# Editing a nanobody against a 5'(3')-deoxyribonucleotidase

The target, a 5'(3')-deoxyribonucleotidase from Pseudomonadota: MLTVFIDMDDVLCDYSSKIKVHKQKNPDNAFPQSVPGFFRSLEPMDGALAAVELLRKNTNVEVYILTAPSTKNPLSYTEKRLWVEDKFGYEMTHNLIICSHKGLLKGDILIDDHASGRGQEFFEGKLIQFGNEEYPNWEAVLMSLPI

The starting nanobody: EVQLVESGGGLVQPGGSLRLSCAASGFTDDGPHVIHWVRRAPGKGEELVARIKESIGLTYYADSVKGRFTISADISKNTAYLQMNSLRVEDTAVYYCARTDVGSSSPYRISYFDHWGQGTLVTVSS

A model of the two together, with the target as the first chain:
């Protein structure tokens, strides 16, 4: 059984593009991610929905979403939960982990666009850094998995 | 004594078809792996053409060959195939089969491929 943790922001959902659009339209708002509806309205990253569904169908893989909240926005907790249900259905919400420290989790693989900052550097399994030279997109990630 | 052996190259007219084979032998594990087709045209560097991870049904094609080439695998024969249709003069190259085993740091980049065949020449000429 391969246990895979997948980050949300800039891995499953396009946080950075939404932030950029908000800052262009509303430059006075330094924290667009605190606006109600921000997290629930994020668009999926290219290939992310298909990738998660492919992994969920594999009986040798257990998929969890492991995401840090925006702790200054209490709605981020609820909206991340709703986003998971909107995109993957209710049953996937059982596999959602909201935690500020990714290194507390035990598993085989962590797919995250950051290598540090939220405890990723303490994760004892393999870190796949999404969006870098080695793993630029979901195709590259899926090709590299030991399944 | 692991080997990858390509076959099926040759001379073909533009618009024609060829099917390349990559027969694998000497591999003792059945673990997940990726088979790649890489080509080197005269005076050019290496280009990743297509790859397949059959264990999860995933394929990739370079933009230059999408819709014309199809990669497949027959696990029972330890053989991967590249069906090349609607061939063009610019497809002329030596075609290499390569393999990346489970746990490679980056199966995406050609420099990390673990095993290589010797190549088969495809010439597309009128």
């Amino acid at each position: 059984m391969l246990t895979v943790f997948i980050d949300m922001d800039d891995v499953l959902c396009d946080y950075s593009s939404k932030i950029k659009v908000h800052k262009q339209k509303n430059p006075d708002n330094a924290f667009p991610q605190s606006v109600p509806g921000f997290f629930r309205s994020l668009e999926p990253m290219d290939g992310a929905l298909a990738a998660v569904e492919l992994l969920r169908k594999n009986t040798n893989v257990e998929v969890y979403i492991l995401t840090a909240p925006s702790t200054k926005n209490p709605l981020s907790y609820t909206e991340k939960r709703l986003w998971v249900e909107d995109k993957f259905g209710y049953e996937m919400t059982h596999n959602l982990i909201i935690c500020s420290h990714k290194g507390l989790l035990k598993g085989d693989i962590l797919i995250d666009d950051h290598a540090s900052g939220r405890g990723q550097e303490f994760f004892e399994g393999k870190l796949i850094q999404f969006g870098n030279e080695e793993y630029p997109n979901w195709e590259a990630v899926l090709m590299s998995l030991p399944i | 004594e692991v080997q990858l052996v390509e076959s099926g190259g040759g001379l073909v007219q533009p618009g024609g078809s060829l099917r390349l084979s990559c027969a694998a032998s000497g591999f003792t594990d059945d673990g997940p792996h990726v088979i790649h087709w890489v080509r080197r045209a005269p005076g050019k560097g290496e280009e990743l053409v297509a790859r397949i991870k059959e264990s999860i049904g995933l394929t990739y094609y370079a933009d230059s060959v999408k819709g014309r080439f199809t990669i497949s695998a027959d696990i029972s024969k330890n053989t991967a195939y590249l069906q090349m249709n609607s061939l063009r003069v610019e497809d002329t190259a030596v075609y290499y089969c390569a393999r990346t085993d489970v746990g490679s740091s980056s199966p995406y980049r050609i420099s990390y491929f673990d095993h290589w065949g010797q190549g088969t020449l495809v010439t597309v000429s009128s």

The site centres on the target's C-terminal helix, which presents hydrophobic L142 and M143 beside acidic E139. A loop carrying E133, E134 and Y135 precedes it, and a tail ending in I147 follows. Numbering is sequential along each chain, with no antibody scheme.

Every structure here, and every gain, loss or tie in binding, is computed rather than measured. Each trial edits the running best, initially the starting nanobody.

## Trial 1: I56W and L58M

In the binder's CDR2, I56 touches target L54, L142 and I147, while L58 touches target L142 and M143. Does the I56W/L58M variant retain less predicted affinity than the running best?

Yes, far less. No reliable complex emerges. Tryptophan may be too bulky for this hydrophobic patch, though either edit could be responsible.

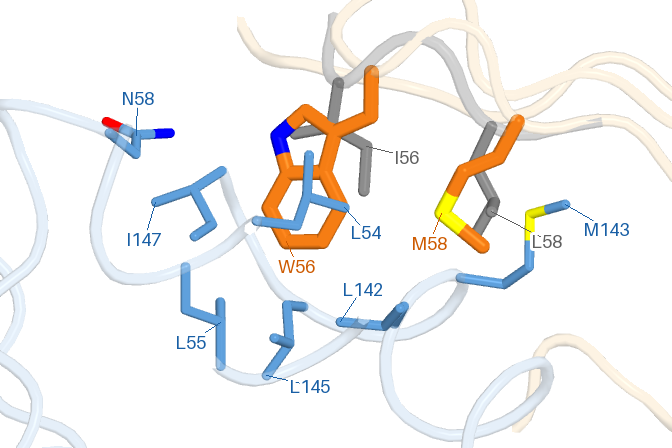
I56W and L58M, with old side chains gray, new ones orange, and target residues, including L142, M143 and I147, blue. In every panel, a dashed line is a polar contact in that particular model; the text follows the consensus of the predictions, so the two can differ.

## Trial 2: Y112R

Binder Y112, in CDR3, grazes target E134. True or false: Y112R strengthens predicted binding.

False; it is essentially unchanged. Arginine finds no lasting contact, so the nearby negative charge apparently goes unused.

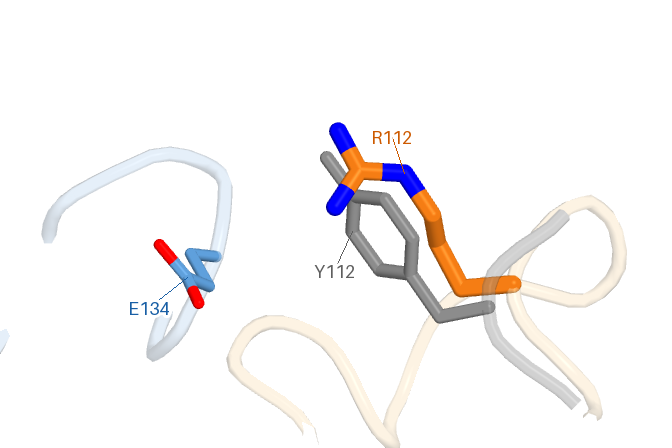
Y112R beside target E134.

## Trial 3: S104R and P107S

In CDR3, S104 brushes target K126, and P107 rests on target M143 and S144. Does combining S104R with P107S hurt modelled binding?

No, it stays about level. R104 skims target S144, and S107 skims target E134. Binder S106 shifts from target E134 to S144, and binder S105 loses its backbone hydrogen bond to target Y135. The loop seems to rearrange without net benefit.

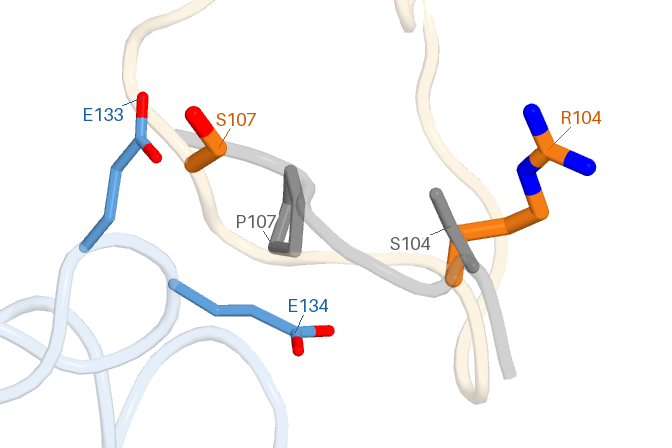
S104R and P107S with target E133 and E134, the old binder overlaid on the new pose.

## Trial 4: S106N

Binder S106, in CDR3, lies against target E134. True or false: compared with the running best, S106N changes predicted binding very little.

True. Asparagine keeps that contact, suggesting room for a somewhat larger polar side chain.

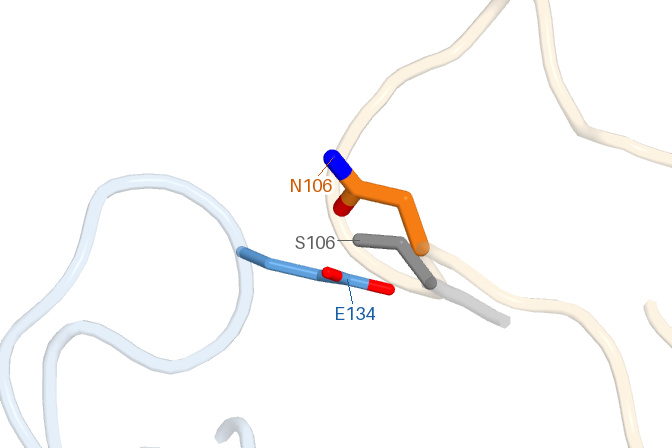
S106N beside target E134.

## Trial 5: V34Y

Binder V34, in CDR1, presses against target M143. Is the V34Y variant expected to retain less affinity than the running best?

Yes, much less. The binder can no longer be placed reliably. Several binder side chains surround target M143, probably leaving too little space for an aromatic ring.

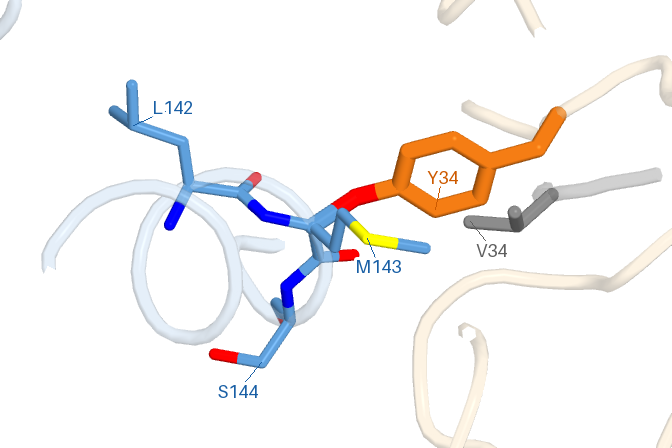
V34Y with target L142, M143 and S144.

## Trial 6: S55R

Binder S55, in CDR2, hydrogen-bonds to the backbone of target I147. True or false: S55R strengthens computed binding.

False; it gets far weaker, and the bound arrangement becomes uncertain. Long, charged arginine probably cannot reproduce serine's close-range bond.

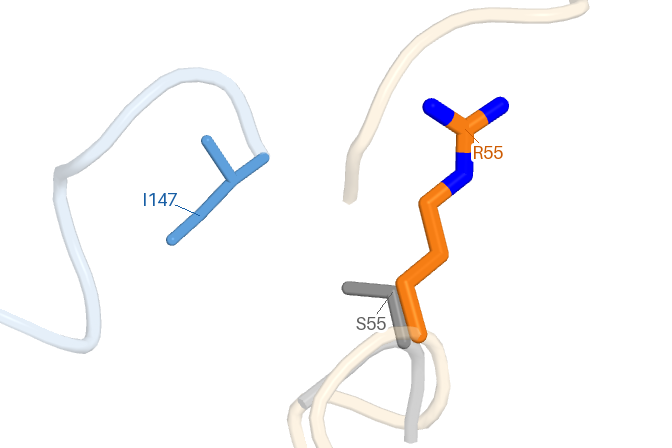
S55R beside target I147.

## Trial 7: P32L

Binder P32, in CDR1, leans on target I147. Does P32L hurt predicted binding?

Yes, it does, leaving no dependable pose. Leucine is also nonpolar, so proline's compact shape or backbone restraint may be what matters.

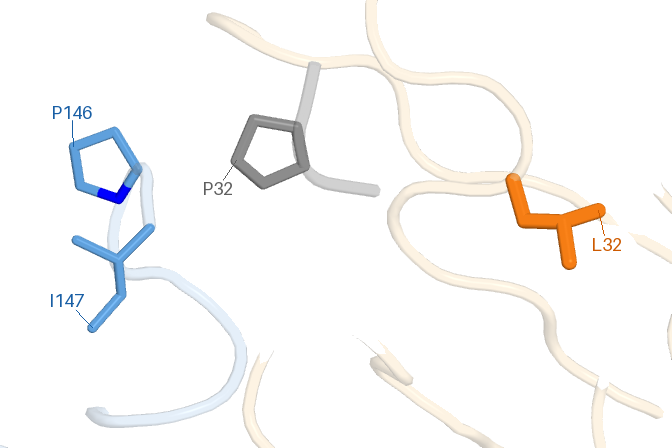
P32L overlaid on the earlier pose, with target P146 and I147.

## Trial 8: S106T

S106T adds a methyl group to the binder serine touching target E134. True or false: this changes modelled binding very little.

True. Threonine still meets E134. Binder S105 loses its backbone hydrogen bond to target Y135, apparently at little cost.

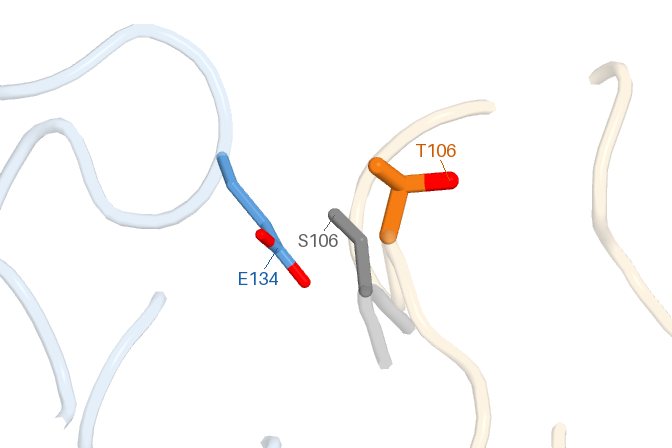
S106T beside target E134.

## Trial 9: S106I

S106I makes the same binder position, beside target E134, hydrophobic. Does this variant retain less predicted affinity than the running best?

No, about the same. Isoleucine keeps the E134 contact. Binder Y108 gains a hydrogen bond to the backbone of target E133, perhaps offsetting the bond lost between binder S105 and target Y135. The starting nanobody remains the running best.

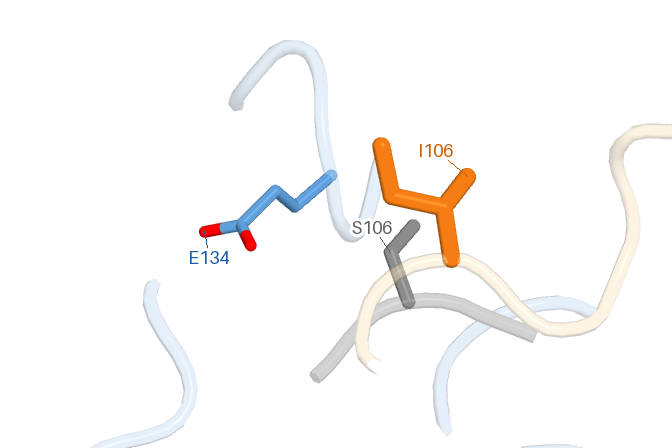
S106I beside target E134.

## Trial 10: E54P

Binder E54, in CDR2, has no consistent target contact. True or false: E54P strengthens predicted binding.

True, binding improves, and E54P is carried forward. The contacts do not explain why: proline also has no steady partner, binder I56 loses target L142, and binder S105 loses its bond to target Y135. Proline may stiffen the loop between binder K53 and S55, which both bond to the target's backbone.

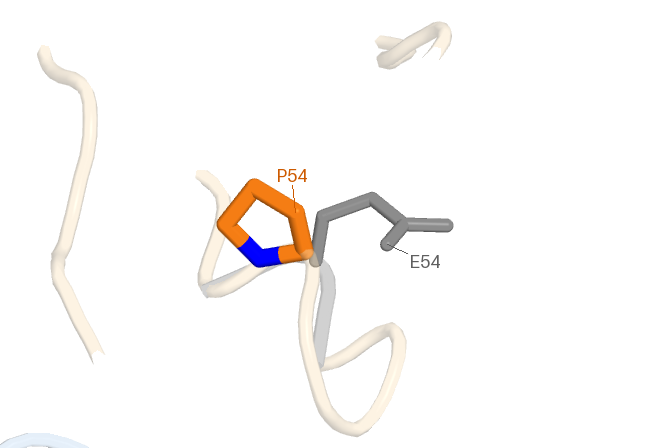
E54P, with no target residue near enough to draw.

## Trial 11: L58N

Binder L58, in CDR2, covers target L142 and M143. Does L58N hurt computed binding?

Yes, severely. No convincing complex forms, plausibly because a polar amide is a poor partner for these two hydrophobic side chains.

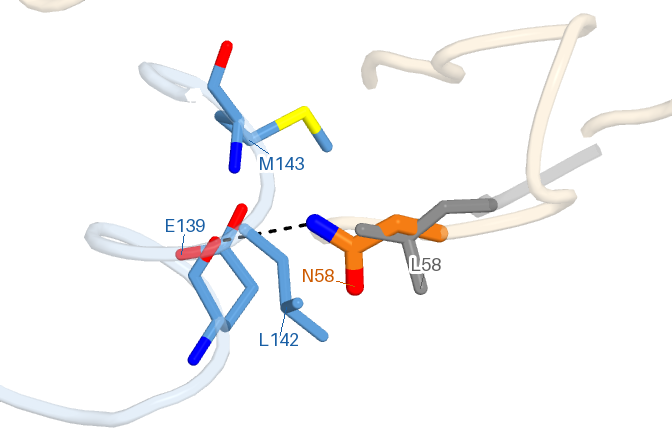
L58N with target E139, L142 and M143.

## Trial 12: I56W and L58V

Binder I56 now touches target I147, while binder L58 still meets target L142 and M143. True or false: compared with the running best, I56W with L58V changes predicted binding very little.

False; it deteriorates sharply, and the binder's placement is unresolved. Both trials containing I56W fare badly, casting suspicion on tryptophan's bulk, but both also replace binder L58.

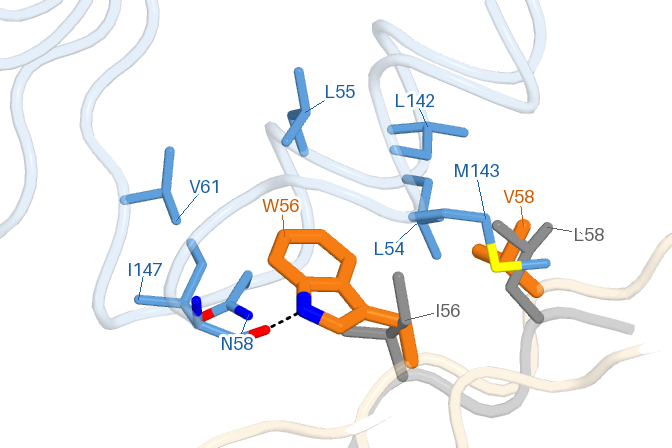
I56W and L58V with target residues including L54, L142, M143 and I147.

## Trial 13: H33Y and P107A

Binder H33, in CDR1, lacks a steady target partner; P107, in CDR3, contacts target M143 and S144. Does the H33Y/P107A variant retain less predicted affinity than the running best?

No, it holds more, and both edits are kept. Y33 makes no lasting contact either. A107 still touches target M143 and hydrogen-bonds through its backbone to target S144, while binder S106 gains contact with target Y135. Alanine's backbone NH, which proline lacks, could explain the gain, but neither edit is tested alone.

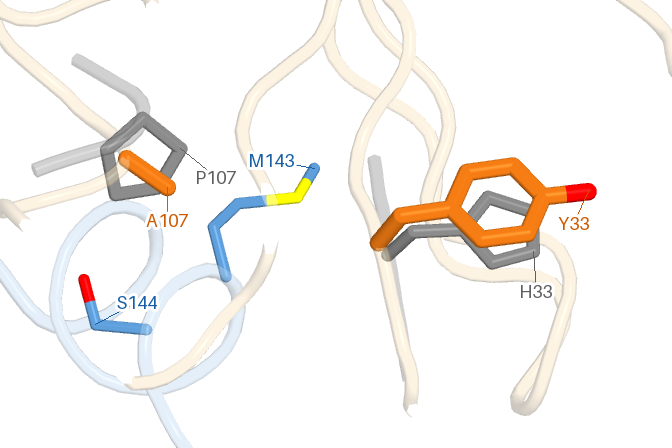
H33Y and P107A with target M143 and S144.

## Trial 14: S106H

Binder S106 now nestles against target E134 and Y135, hydrogen-bonding to the E134 backbone. True or false: S106H strengthens modelled binding.

False; it gets weaker. Histidine keeps only the packing against E134, and binder A107 loses its hold on target M143 and S144. Asparagine, threonine and isoleucine are tolerated in the starting design, so either the ring is too large or the edited loop depends more on serine, as far as one can infer.

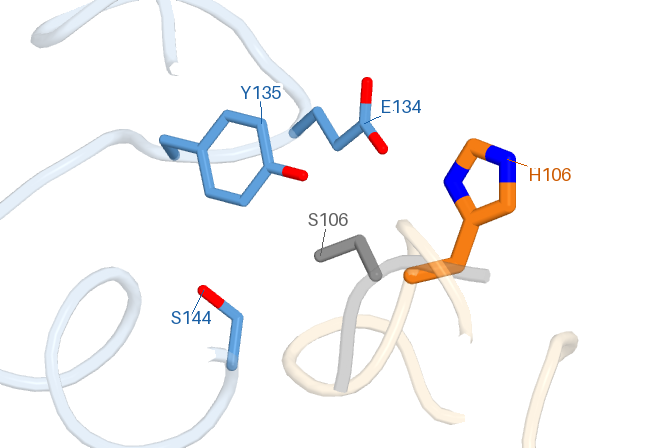
S106H with target E134, Y135 and S144.

## Trial 15: K53T and R109I

Binder K53, in CDR2, lies against target M143 and hydrogen-bonds to the backbone of target L142, M143 and L145. In CDR3, R109 forms a salt bridge with target E133. Does combining K53T with R109I hurt predicted binding?

Yes, greatly, leaving no trustworthy pose. Threonine probably cannot reach the helix end as lysine does, and isoleucine cannot form a salt bridge. Their separate costs are unknown.

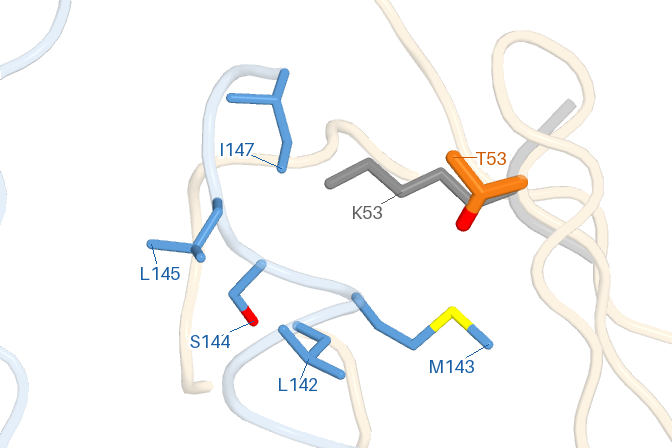
K53T overlaid on the earlier pose, with target residues including L142, M143 and L145.

## Trial 16: S105G

Binder S105, in CDR3, only brushes target E134. True or false: compared with the running best, S105G changes computed binding very little.

False; binding improves, and the edit is kept. Glycine lightly touches target K126, Y135 and S144, and binder Y108 gains contact with target E139. Glycine's backbone freedom may let the loop settle more snugly.

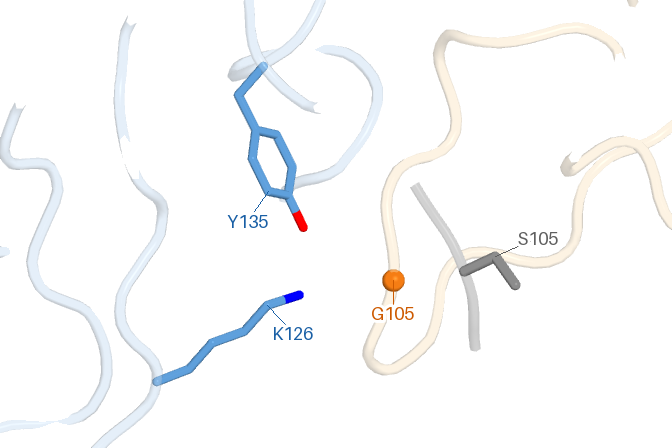
S105G with target K126 and Y135.

## What this target wants from a binder

The overall best design carries H33Y, E54P, S105G and P107A. It is predicted to bind far better than the start, with a confidently modelled interface.

Its sequence: EVQLVESGGGLVQPGGSLRLSCAASGFTDDGPYVIHWVRRAPGKGEELVARIKPSIGLTYYADSVKGRFTISADISKNTAYLQMNSLRVEDTAVYYCARTDVGSGSAYRISYFDHWGQGTLVTVSS

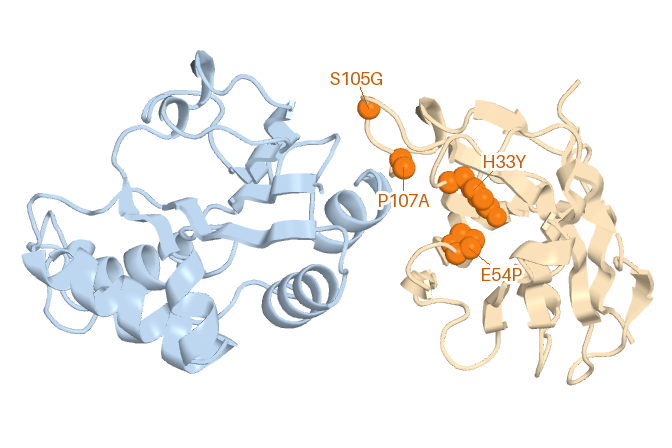
The final complex, with the target pale blue, the binder pale orange and the edited side chains as orange spheres.

The predictions favor compact nonpolar side chains at binder P32, V34, I56 and L58, covering target L142, M143 and I147. Around them, binder K53 supplies a long, charged hydrogen-bond donor and S55 a short hydroxyl for the target's backbone. Binder R51 and R109 pair with target E139 and E133, and binder Y60 and Y108 add aromatic packing, although no trial isolates these four.

The predicted gains come from beside this core: proline at binder position 54, glycine at 105, and alanine at 107 together with tyrosine at 33. They may owe more to loop shape than to new side-chain contacts.

The predictions disfavor extra bulk at binder positions 32, 34 and 55, and possibly 56, as well as a polar residue at 58, histidine at 106, and losing K53 and R109 together.